Scientist: The target is the cell division protein SepF from Acholeplasmataceae: MGLFSFFKKKPKEEAIKKQETVELIIFEQLEDADDTHLTRLATELINGKPLVINLEQLDIDGANKVIAFLSGVIYTIEGEISNIKEKIFLFGPTDVYTDGSVRKLLENL

The starting antibody Fv is: VH: EVKLEESGGGLVQPGGSMKLSCAASGFTFSKSYMDWVRQSPEKGLEWVAEIKNKANNYATNYAESVKGRFTISRDDSRSVVYLQMNNLKPEDTGIYYCTGNRFAYWGQGTTLTVSS VL: DIVLTQSPASLAVSLGQRATISCRASESVTTIHGFDLNWFQQKAGQPPKFLIYAILIRASGVPARFSGSGSGTDFSLIIHPVEEDDTAVYFCQQTLSFPYTFGGGTKLEIK

The two are predicted to dock like this:
Amino acid sequence: MGLFSFFKKKPKEEAIKKQETVELIIFEQLEDADDTHLTRLATELINGKPLVINLEQLDIDGANKVIAFLSGVIYTIEGEISNIKEKIFLFGPTDVYTDGSVRKLLENL
Amino acid sequence: EVKLEESGGGLVQPGGSMKLSCAASGFTFSKSYMDWVRQSPEKGLEWVAEIKNKANNYATNYAESVKGRFTISRDDSRSVVYLQMNNLKPEDTGIYYCTGNRFAYWGQGTTLTVSS
Amino acid sequence: DIVLTQSPASLAVSLGQRATISCRASESVTTIHGFDLNWFQQKAGQPPKFLIYAILIRASGVPARFSGSGSGTDFSLIIHPVEEDDTAVYFCQQTLSFPYTFGGGTKLEIK
Repeated sequence: MGLFSFFKKKPKEEAIKKQETVELIIFEQLEDADDTHLTRLATELINGKPLVINLEQLDIDGANKVIAFLSGVIYTIEGEISNIKEKIFLFGPTDVYTDGSVRKLLENL
Repeated sequence: EVKLEESGGGLVQPGGSMKLSCAASGFTFSKSYMDWVRQSPEKGLEWVAEIKNKANNYATNYAESVKGRFTISRDDSRSVVYLQMNNLKPEDTGIYYCTGNRFAYWGQGTTLTVSS
Repeated sequence: DIVLTQSPASLAVSLGQRATISCRASESVTTIHGFDLNWFQQKAGQPPKFLIYAILIRASGVPARFSGSGSGTDFSLIIHPVEEDDTAVYFCQQTLSFPYTFGGGTKLEIK
């Protein structure tokens, strides 16, 4: 009962009130560095949704623009940027980087 | 496969002229900026010139040390970039690299020696 | 001109360890329009190879053991774990303003 008590104290009520961080992640493969796309992504990030951005389709100047723009937003929210794979970057508040389920999901990409 | 091949280097006397060519393949040349970078033991890597693409009116930029003596140009139909070098000086000696797509691609280089 | 100063000039690192190469710019190369700092690897007898751009984006085909970091005027290339194939000279480059400039290079040797 001890171990199951931990799960029961965590369960439905807390899970319902607190969405899984994994479910809040915005996944985006950018086809261009258009200001409208970047503004929308910045808004999501400011509203607490982590971003997983794939830069693979962008040319060097476009990828540079995206990194520079979203880094400014990350600075404002005191978040972090990490390169998780090739040209795929995670942007989010620092606590997203300590979430084991998030890291596990991203490893399977 | 991306490939850049420089040609036209060699030995030239001070005050002489030389024209370098760089044939490109394996990427969208017409959309790429192209640059020349040279390397010598004394000065290391030095950017020489840039030529932009058609969308940017083929604008050119030059290092101060080569302005008025060097001319970068391109032929998009043949995927070739050129460097016309006039009034050459001993300090222009080095390996000249053709580089493309914001320095993502590099040729093997061609050696220019300016010596009496 | 923006001067890039690399340190150290050379270093020797044991296989499997971490190498950290520093690049300091005489003015900031990070702006709202771009992070205009690149890293190149040059092995003996070869042209420079594009390694890192925009401070932290790996070029295609570059292994994950290479990473870049920094902001403003202070930047680092980190290689971890170091492998025998990493023996080379490493250069930083700024592309914020003309003339584009390179650092003087850092020679990495594997002990």

Colleague: The structures and binding effects here may be plausible, but all are computed, not measured.

Scientist: Numbering each chain sequentially, what does LC Leu56→Phe do?

Colleague: It is a large predicted loss. This CDR-L2 leucine rests against the target's Ile67 and Phe89, and with phenylalanine the antibody cannot be placed reliably. A rigid ring may be too bulky for that hydrophobic spot.

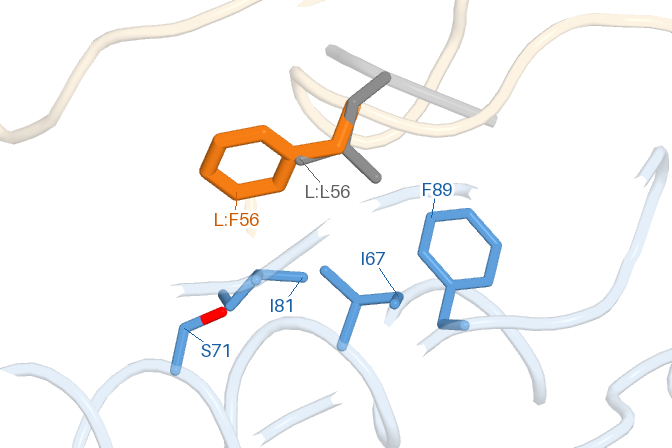
LC Leu56→Phe near target Ile67, Ser71, Ile81 and Phe89, with the old side chain gray, the new one orange and target residues blue. In every panel, a dashed line is a polar contact in that particular model; the text counts only contacts that most of the models share.

Scientist: And LC Asp36→Glu, in CDR-L1?

Colleague: Computed binding goes down sharply. The aspartate hydrogen-bonds to target Asn64, while glutamate leaves the binding mode uncertain. The charge is unchanged, so the extra length or flexibility may be at fault.

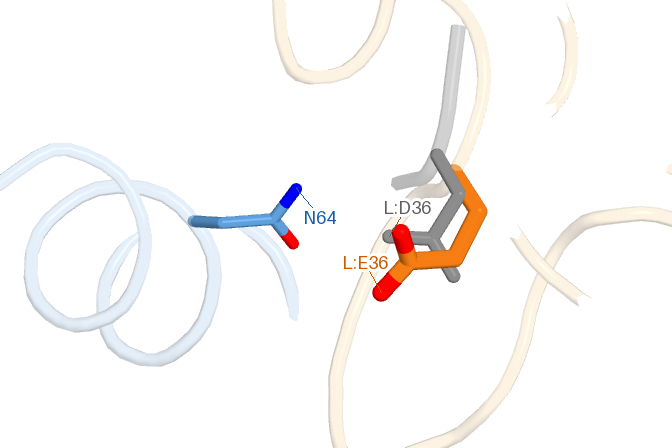
LC Asp36→Glu beside target Asn64.

Scientist: What about HC Arg102→Lys, in CDR-H3?

Colleague: That is predicted to be very damaging. Arginine lies against target Ile60 and Asp61, forming a salt bridge with the latter. Lysine gives no dependable complex, suggesting that positive charge cannot replace arginine's broad, flat guanidinium group.

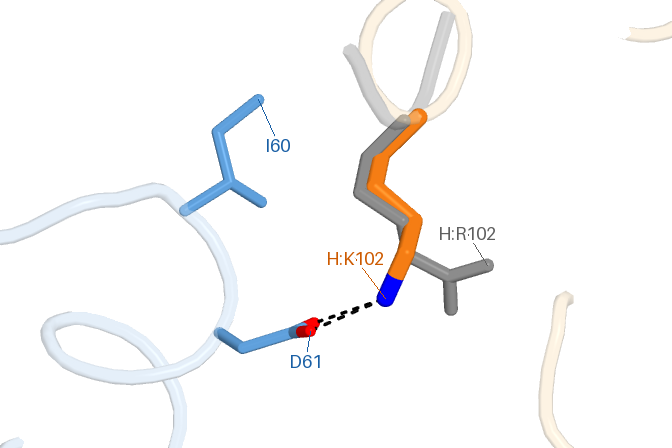
HC Arg102→Lys with target Ile60 and Asp61.

Scientist: How does LC Ile57→Tyr fare?

Colleague: It is computed to be strongly unfavorable. This CDR-L2 isoleucine nestles among target Ala63, Ile67 and Lys87. Tyrosine probably overfills the space, though the variant's placement is too uncertain to show that.

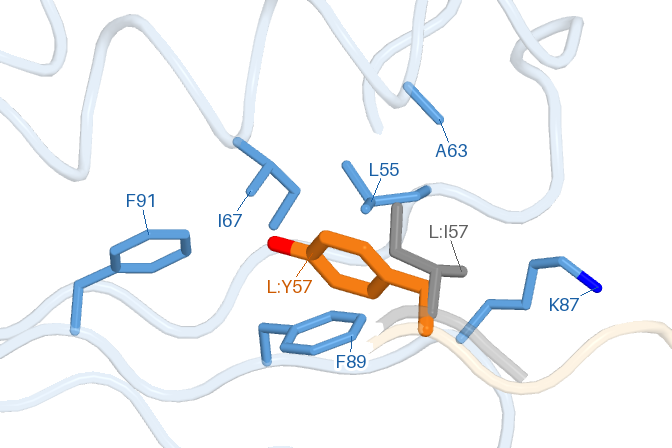
LC Ile57→Tyr, overlaid on the parent's pose, among target Leu55, Ala63, Ile67, Lys87 and Phe89.

Scientist: Suppose LC Tyr53→Leu and LC Arg58→Gly come together?

Colleague: The pair is a large predicted loss. Framework Tyr53 covers target Ile60 and Ala63, and CDR-L2 Arg58 hydrogen-bonds to Asn83 and, through backbone, to Lys87. Without the ring and the long polar side chain, no reliable arrangement emerges, but either mutation could be responsible.

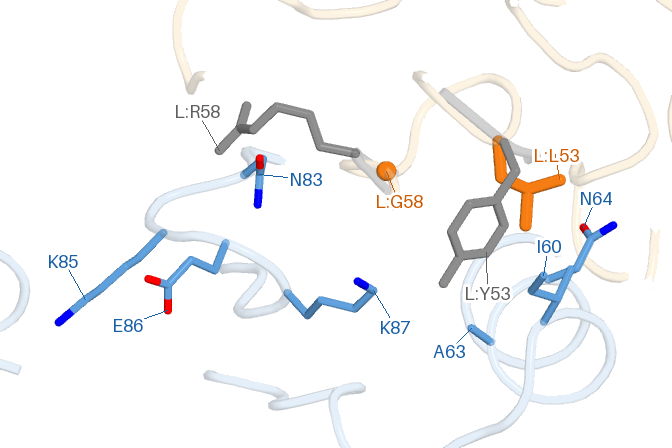
LC Tyr53→Leu and Arg58→Gly, overlaid on the parent's pose, near target Ile60, Ala63, Asn83 and Lys87.

Scientist: What about LC Ile32→Lys with LC His33→Asp?

Colleague: Computed binding goes up, and this variant becomes the parent. In CDR-L1, Ile32 only grazes target Ala68, while lysine brushes Lys65, Ala68 and Phe69. Position 33 skims Lys65 and Ala68 before and after. Charged residues may suit this rim, with aspartate complementing Lys65, but the contacts are faint and neither mutation can be credited alone.

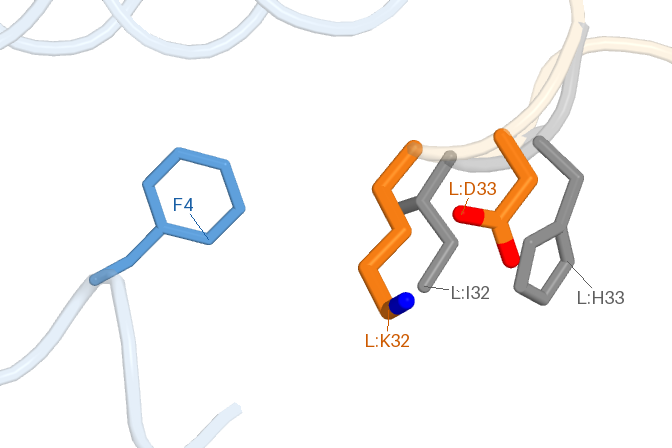
LC Ile32→Lys and His33→Asp, shown with target Phe4.

Scientist: On that parent, what does HC Arg102→Ile do?

Colleague: It is predicted to be very harmful, leaving no trustworthy complex. Isoleucine could in principle meet target Ile60, but it cannot replace the salt bridge to Asp61.

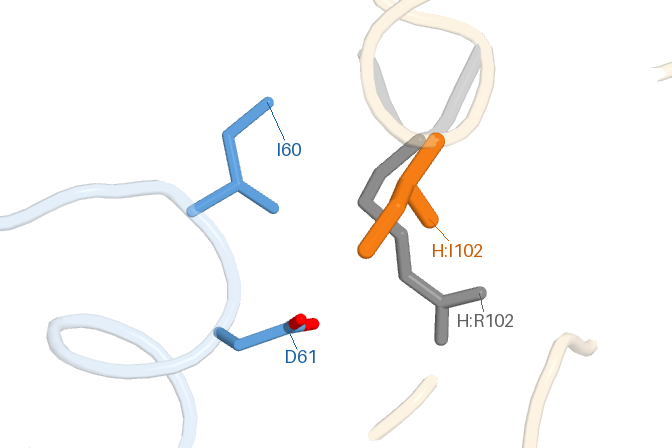
HC Arg102→Ile, overlaid on the parent's pose, by target Ile60 and Asp61.

Scientist: And HC Arg102→Asn together with LC Leu56→Ile?

Colleague: Computed binding falls a long way, and the antibody sits differently. Asn102 holds no lasting contact with the target. LC Ile56 leaves Ile67 and Phe89 for target Phe27 and Glu28, with a backbone hydrogen bond to Asn54. Losing the arginine might be enough to explain this, so isoleucine's own effect is unknown.

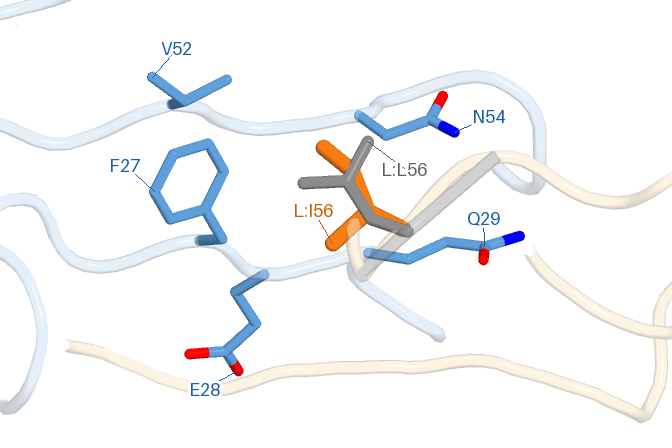
LC Leu56→Ile, with the parent overlaid on the new pose, near target Phe27, Glu28 and Asn54.

Scientist: What happens with LC Asp36→Tyr?

Colleague: It is predicted to be tolerated, with no real change, and the parent stays. The hydrogen bond to target Asn64 gives way to a glancing touch. That bond seems dispensable, and since a large ring is accepted, size alone does not explain the glutamate result.

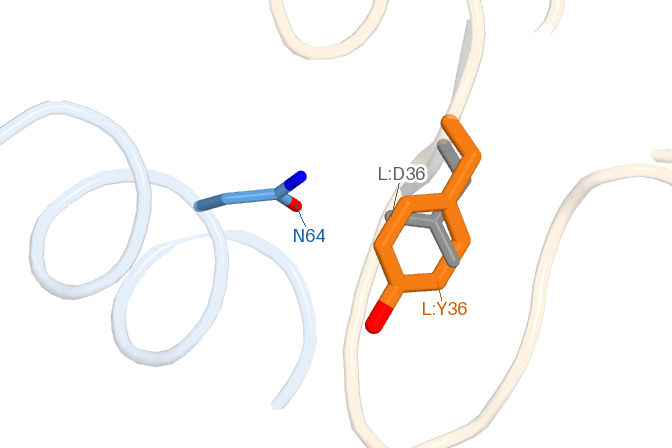
LC Asp36→Tyr beside target Asn64.

Scientist: And LC Asp36→Arg?

Colleague: Here there is a large predicted loss. In place of the hydrogen bond to target Asn64 comes an unresolved binding mode. Like glutamate, arginine is longer than aspartate, flexible and charged, which may suit this spot poorly.

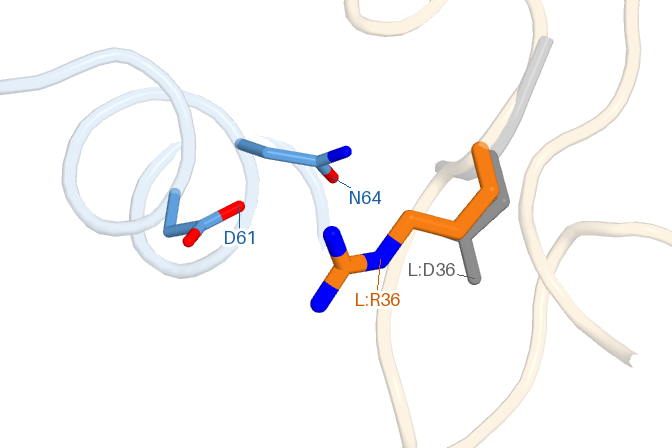
LC Asp36→Arg, overlaid on the parent's pose, near target Asp61 and Asn64.

Scientist: What does LC Tyr53→Pro do?

Colleague: It is computed to be highly unfavorable, with no credible placement. Proline removes the ring that covers target Ile60 and Ala63, and may also distort the backbone leading into CDR-L2.

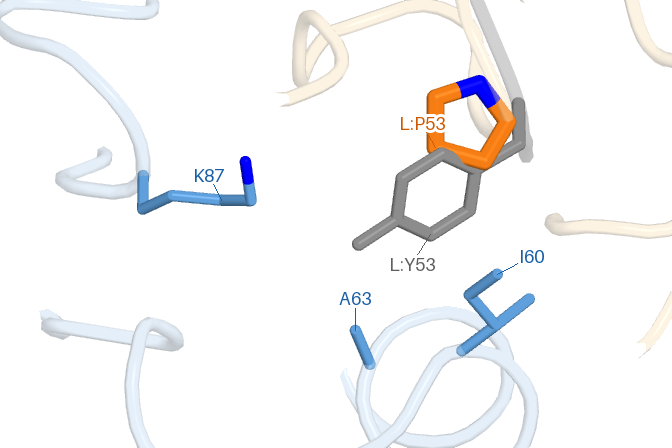
LC Tyr53→Pro, overlaid on the parent's pose, near target Ile60, Ala63 and Lys87.

Scientist: How about LC Ile55→Val, in CDR-L2?

Colleague: That is predicted to be advantageous, and it carries forward into the parent. Neither residue makes a persistent target contact, and LC Tyr53 actually loses touch with target Ala63. The contacts don't explain the gain, though a smaller side chain might let the loop settle differently.

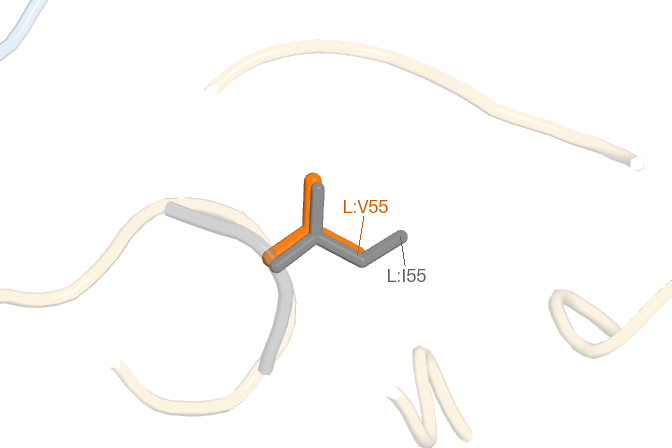
LC Ile55→Val, with no target residue close enough to draw.

Scientist: And LC Phe35→Ser, in CDR-L1?

Colleague: It is predicted to be harmless but no better, so it is not kept. Serine retains a backbone hydrogen bond to target Asn64 and contact with Ile67 and Ala68, losing Ser71. The backbone may matter more here than the ring.

Elsewhere, LC Asp36 presses against Asn64 but nears the like-charged Asp61, and LC Tyr53 regains Ala63. LC Ile57 loses Ala63, and LC Arg58 loses its backbone bond to Lys87. These shifts may roughly cancel.

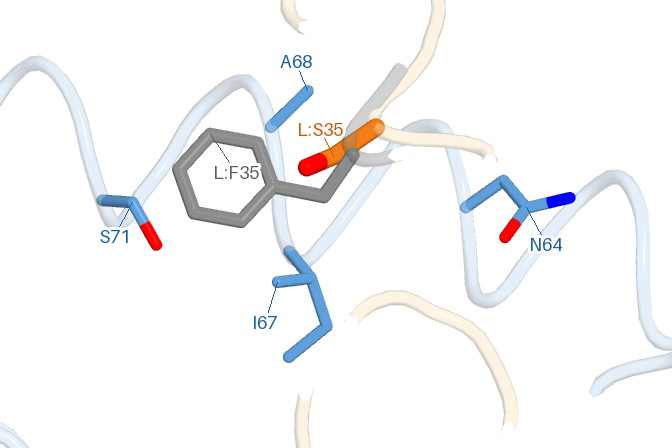
LC Phe35→Ser with target Asn64, Ile67, Ala68 and Ser71.

Scientist: What about LC Leu96→His, in CDR-L3?

Colleague: It brings a predicted gain, making this the new parent. Neither leucine nor histidine engages the target consistently, so the contacts offer no explanation and the effect may be indirect.

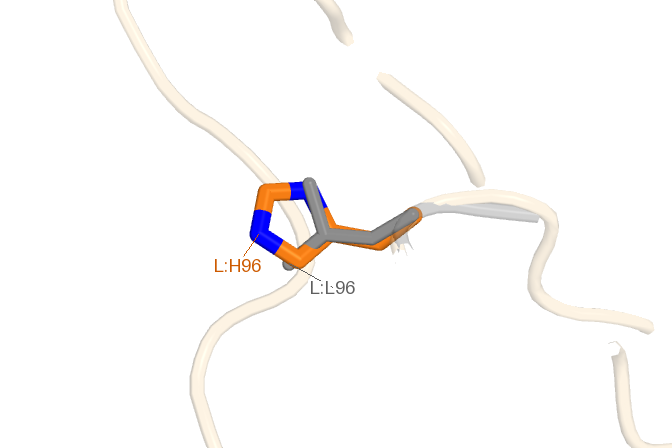
LC Leu96→His, with no target residue near enough to show.

Scientist: How do HC Ala104→Gly and LC Ile57→Leu do together?

Colleague: They are predicted to be very damaging. In CDR-H3, glycine gives up alanine's light touch on target Ile60. LC Ile57 by now reaches Leu55, Ala63, Ile67, Lys87 and Phe89, whereas leucine misses Leu55 and Lys87. LC Ser60 also loses its hydrogen bond to Lys87, while LC Tyr53 trades packing against that lysine for a hydrogen bond. Isoleucine's branching may fit better, but glycine could also loosen CDR-H3, and the two effects cannot be separated.

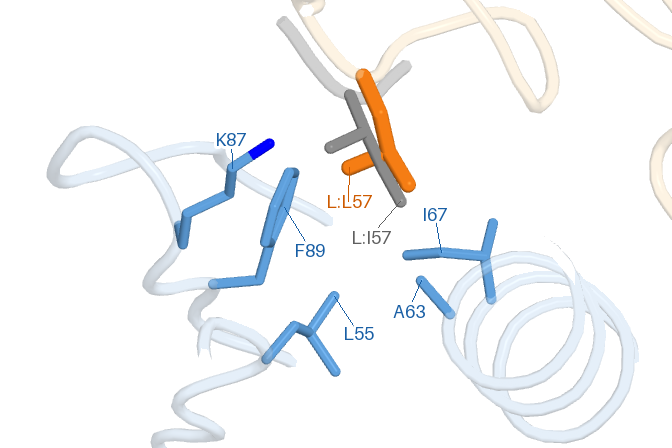
LC Ile57→Leu among target Leu55, Ala63, Ile67, Lys87 and Phe89.

Scientist: What does LC Asp36→Lys do?

Colleague: Computed binding goes down steeply. The parent's hydrogen bond to target Asn64 gives way to an uncertain complex. Glutamate, arginine and lysine all fare badly, which points to long charged side chains of either sign being unwelcome.

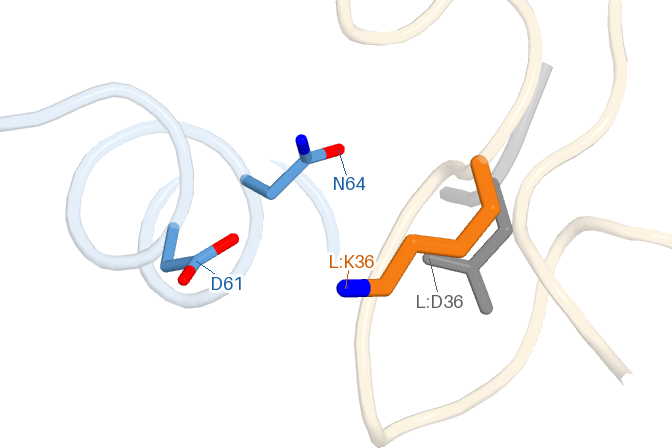
LC Asp36→Lys near target Asp61 and Asn64.

Scientist: And LC Leu56→Ala?

Colleague: A large loss is predicted, again without a reliable placement. In this parent, leucine contacts target Ile67, Ile81 and Phe89, a patch that alanine is probably too short to fill. Taken with phenylalanine, that suggests a narrow size preference.

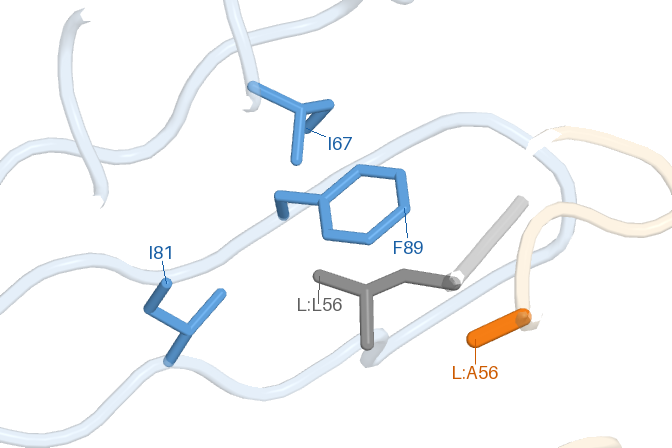
LC Leu56→Ala facing target Ile67, Ile81 and Phe89.

Scientist: What about HC Arg102→Tyr?

Colleague: It is computed to be strongly unfavorable, and the binding mode becomes doubtful. Tyrosine offers a flat surface for target Ile60 but no charge for Asp61. Arginine seems to be favored for combining both.

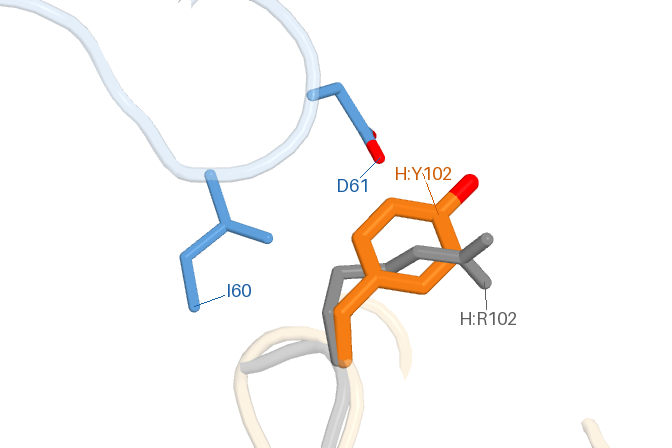
HC Arg102→Tyr, overlaid on the parent's pose, by target Ile60 and Asp61.

Scientist: Which design comes out best overall?

Colleague: The one carrying LC Ile32→Lys, His33→Asp, Ile55→Val and Leu96→His. Its predicted binding is far better than the start's, and its interface is modelled with confidence: VH: EVKLEESGGGLVQPGGSMKLSCAASGFTFSKSYMDWVRQSPEKGLEWVAEIKNKANNYATNYAESVKGRFTISRDDSRSVVYLQMNNLKPEDTGIYYCTGNRFAYWGQGTTLTVSS VL: DIVLTQSPASLAVSLGQRATISCRASESVTTKDGFDLNWFQQKAGQPPKFLIYAVLIRASGVPARFSGSGSGTDFSLIIHPVEEDDTAVYFCQQTHSFPYTFGGGTKLEIK

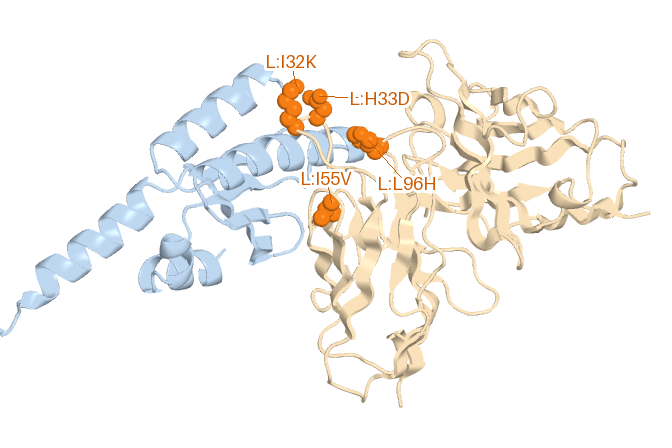
The final complex, with the target pale blue, the binder pale orange and side chains that differ from the start as orange spheres.

Scientist: So what does this target want from a binder?

Colleague: The predictions favor arginine at HC 102, against target Ile60 and Asp61, and medium-sized aliphatic side chains in CDR-L2: LC Leu56 on Ile67, Ile81 and Phe89, and LC Ile57 between the helix and Lys87. They also favor keeping LC Tyr53 over Ile60. LC Phe50 on Ile60, Ala54 on Asn64 and the hydrogen bonds from Arg58 to Asn83 and Ser60 to Lys87 round out the interface, though none is tested alone.

Near target Asn64 there is more freedom, with phenylalanine or serine accepted at LC 35 and aspartate or tyrosine at LC 36. The predictions argue against replacing HC Arg102, and against aromatic rings at LC 56 or 57, alanine at LC 56, proline at LC 53 and long charged side chains at LC 36. The predicted gains come from leaving the core residues intact and changing the rim or positions that make no lasting contact with the target.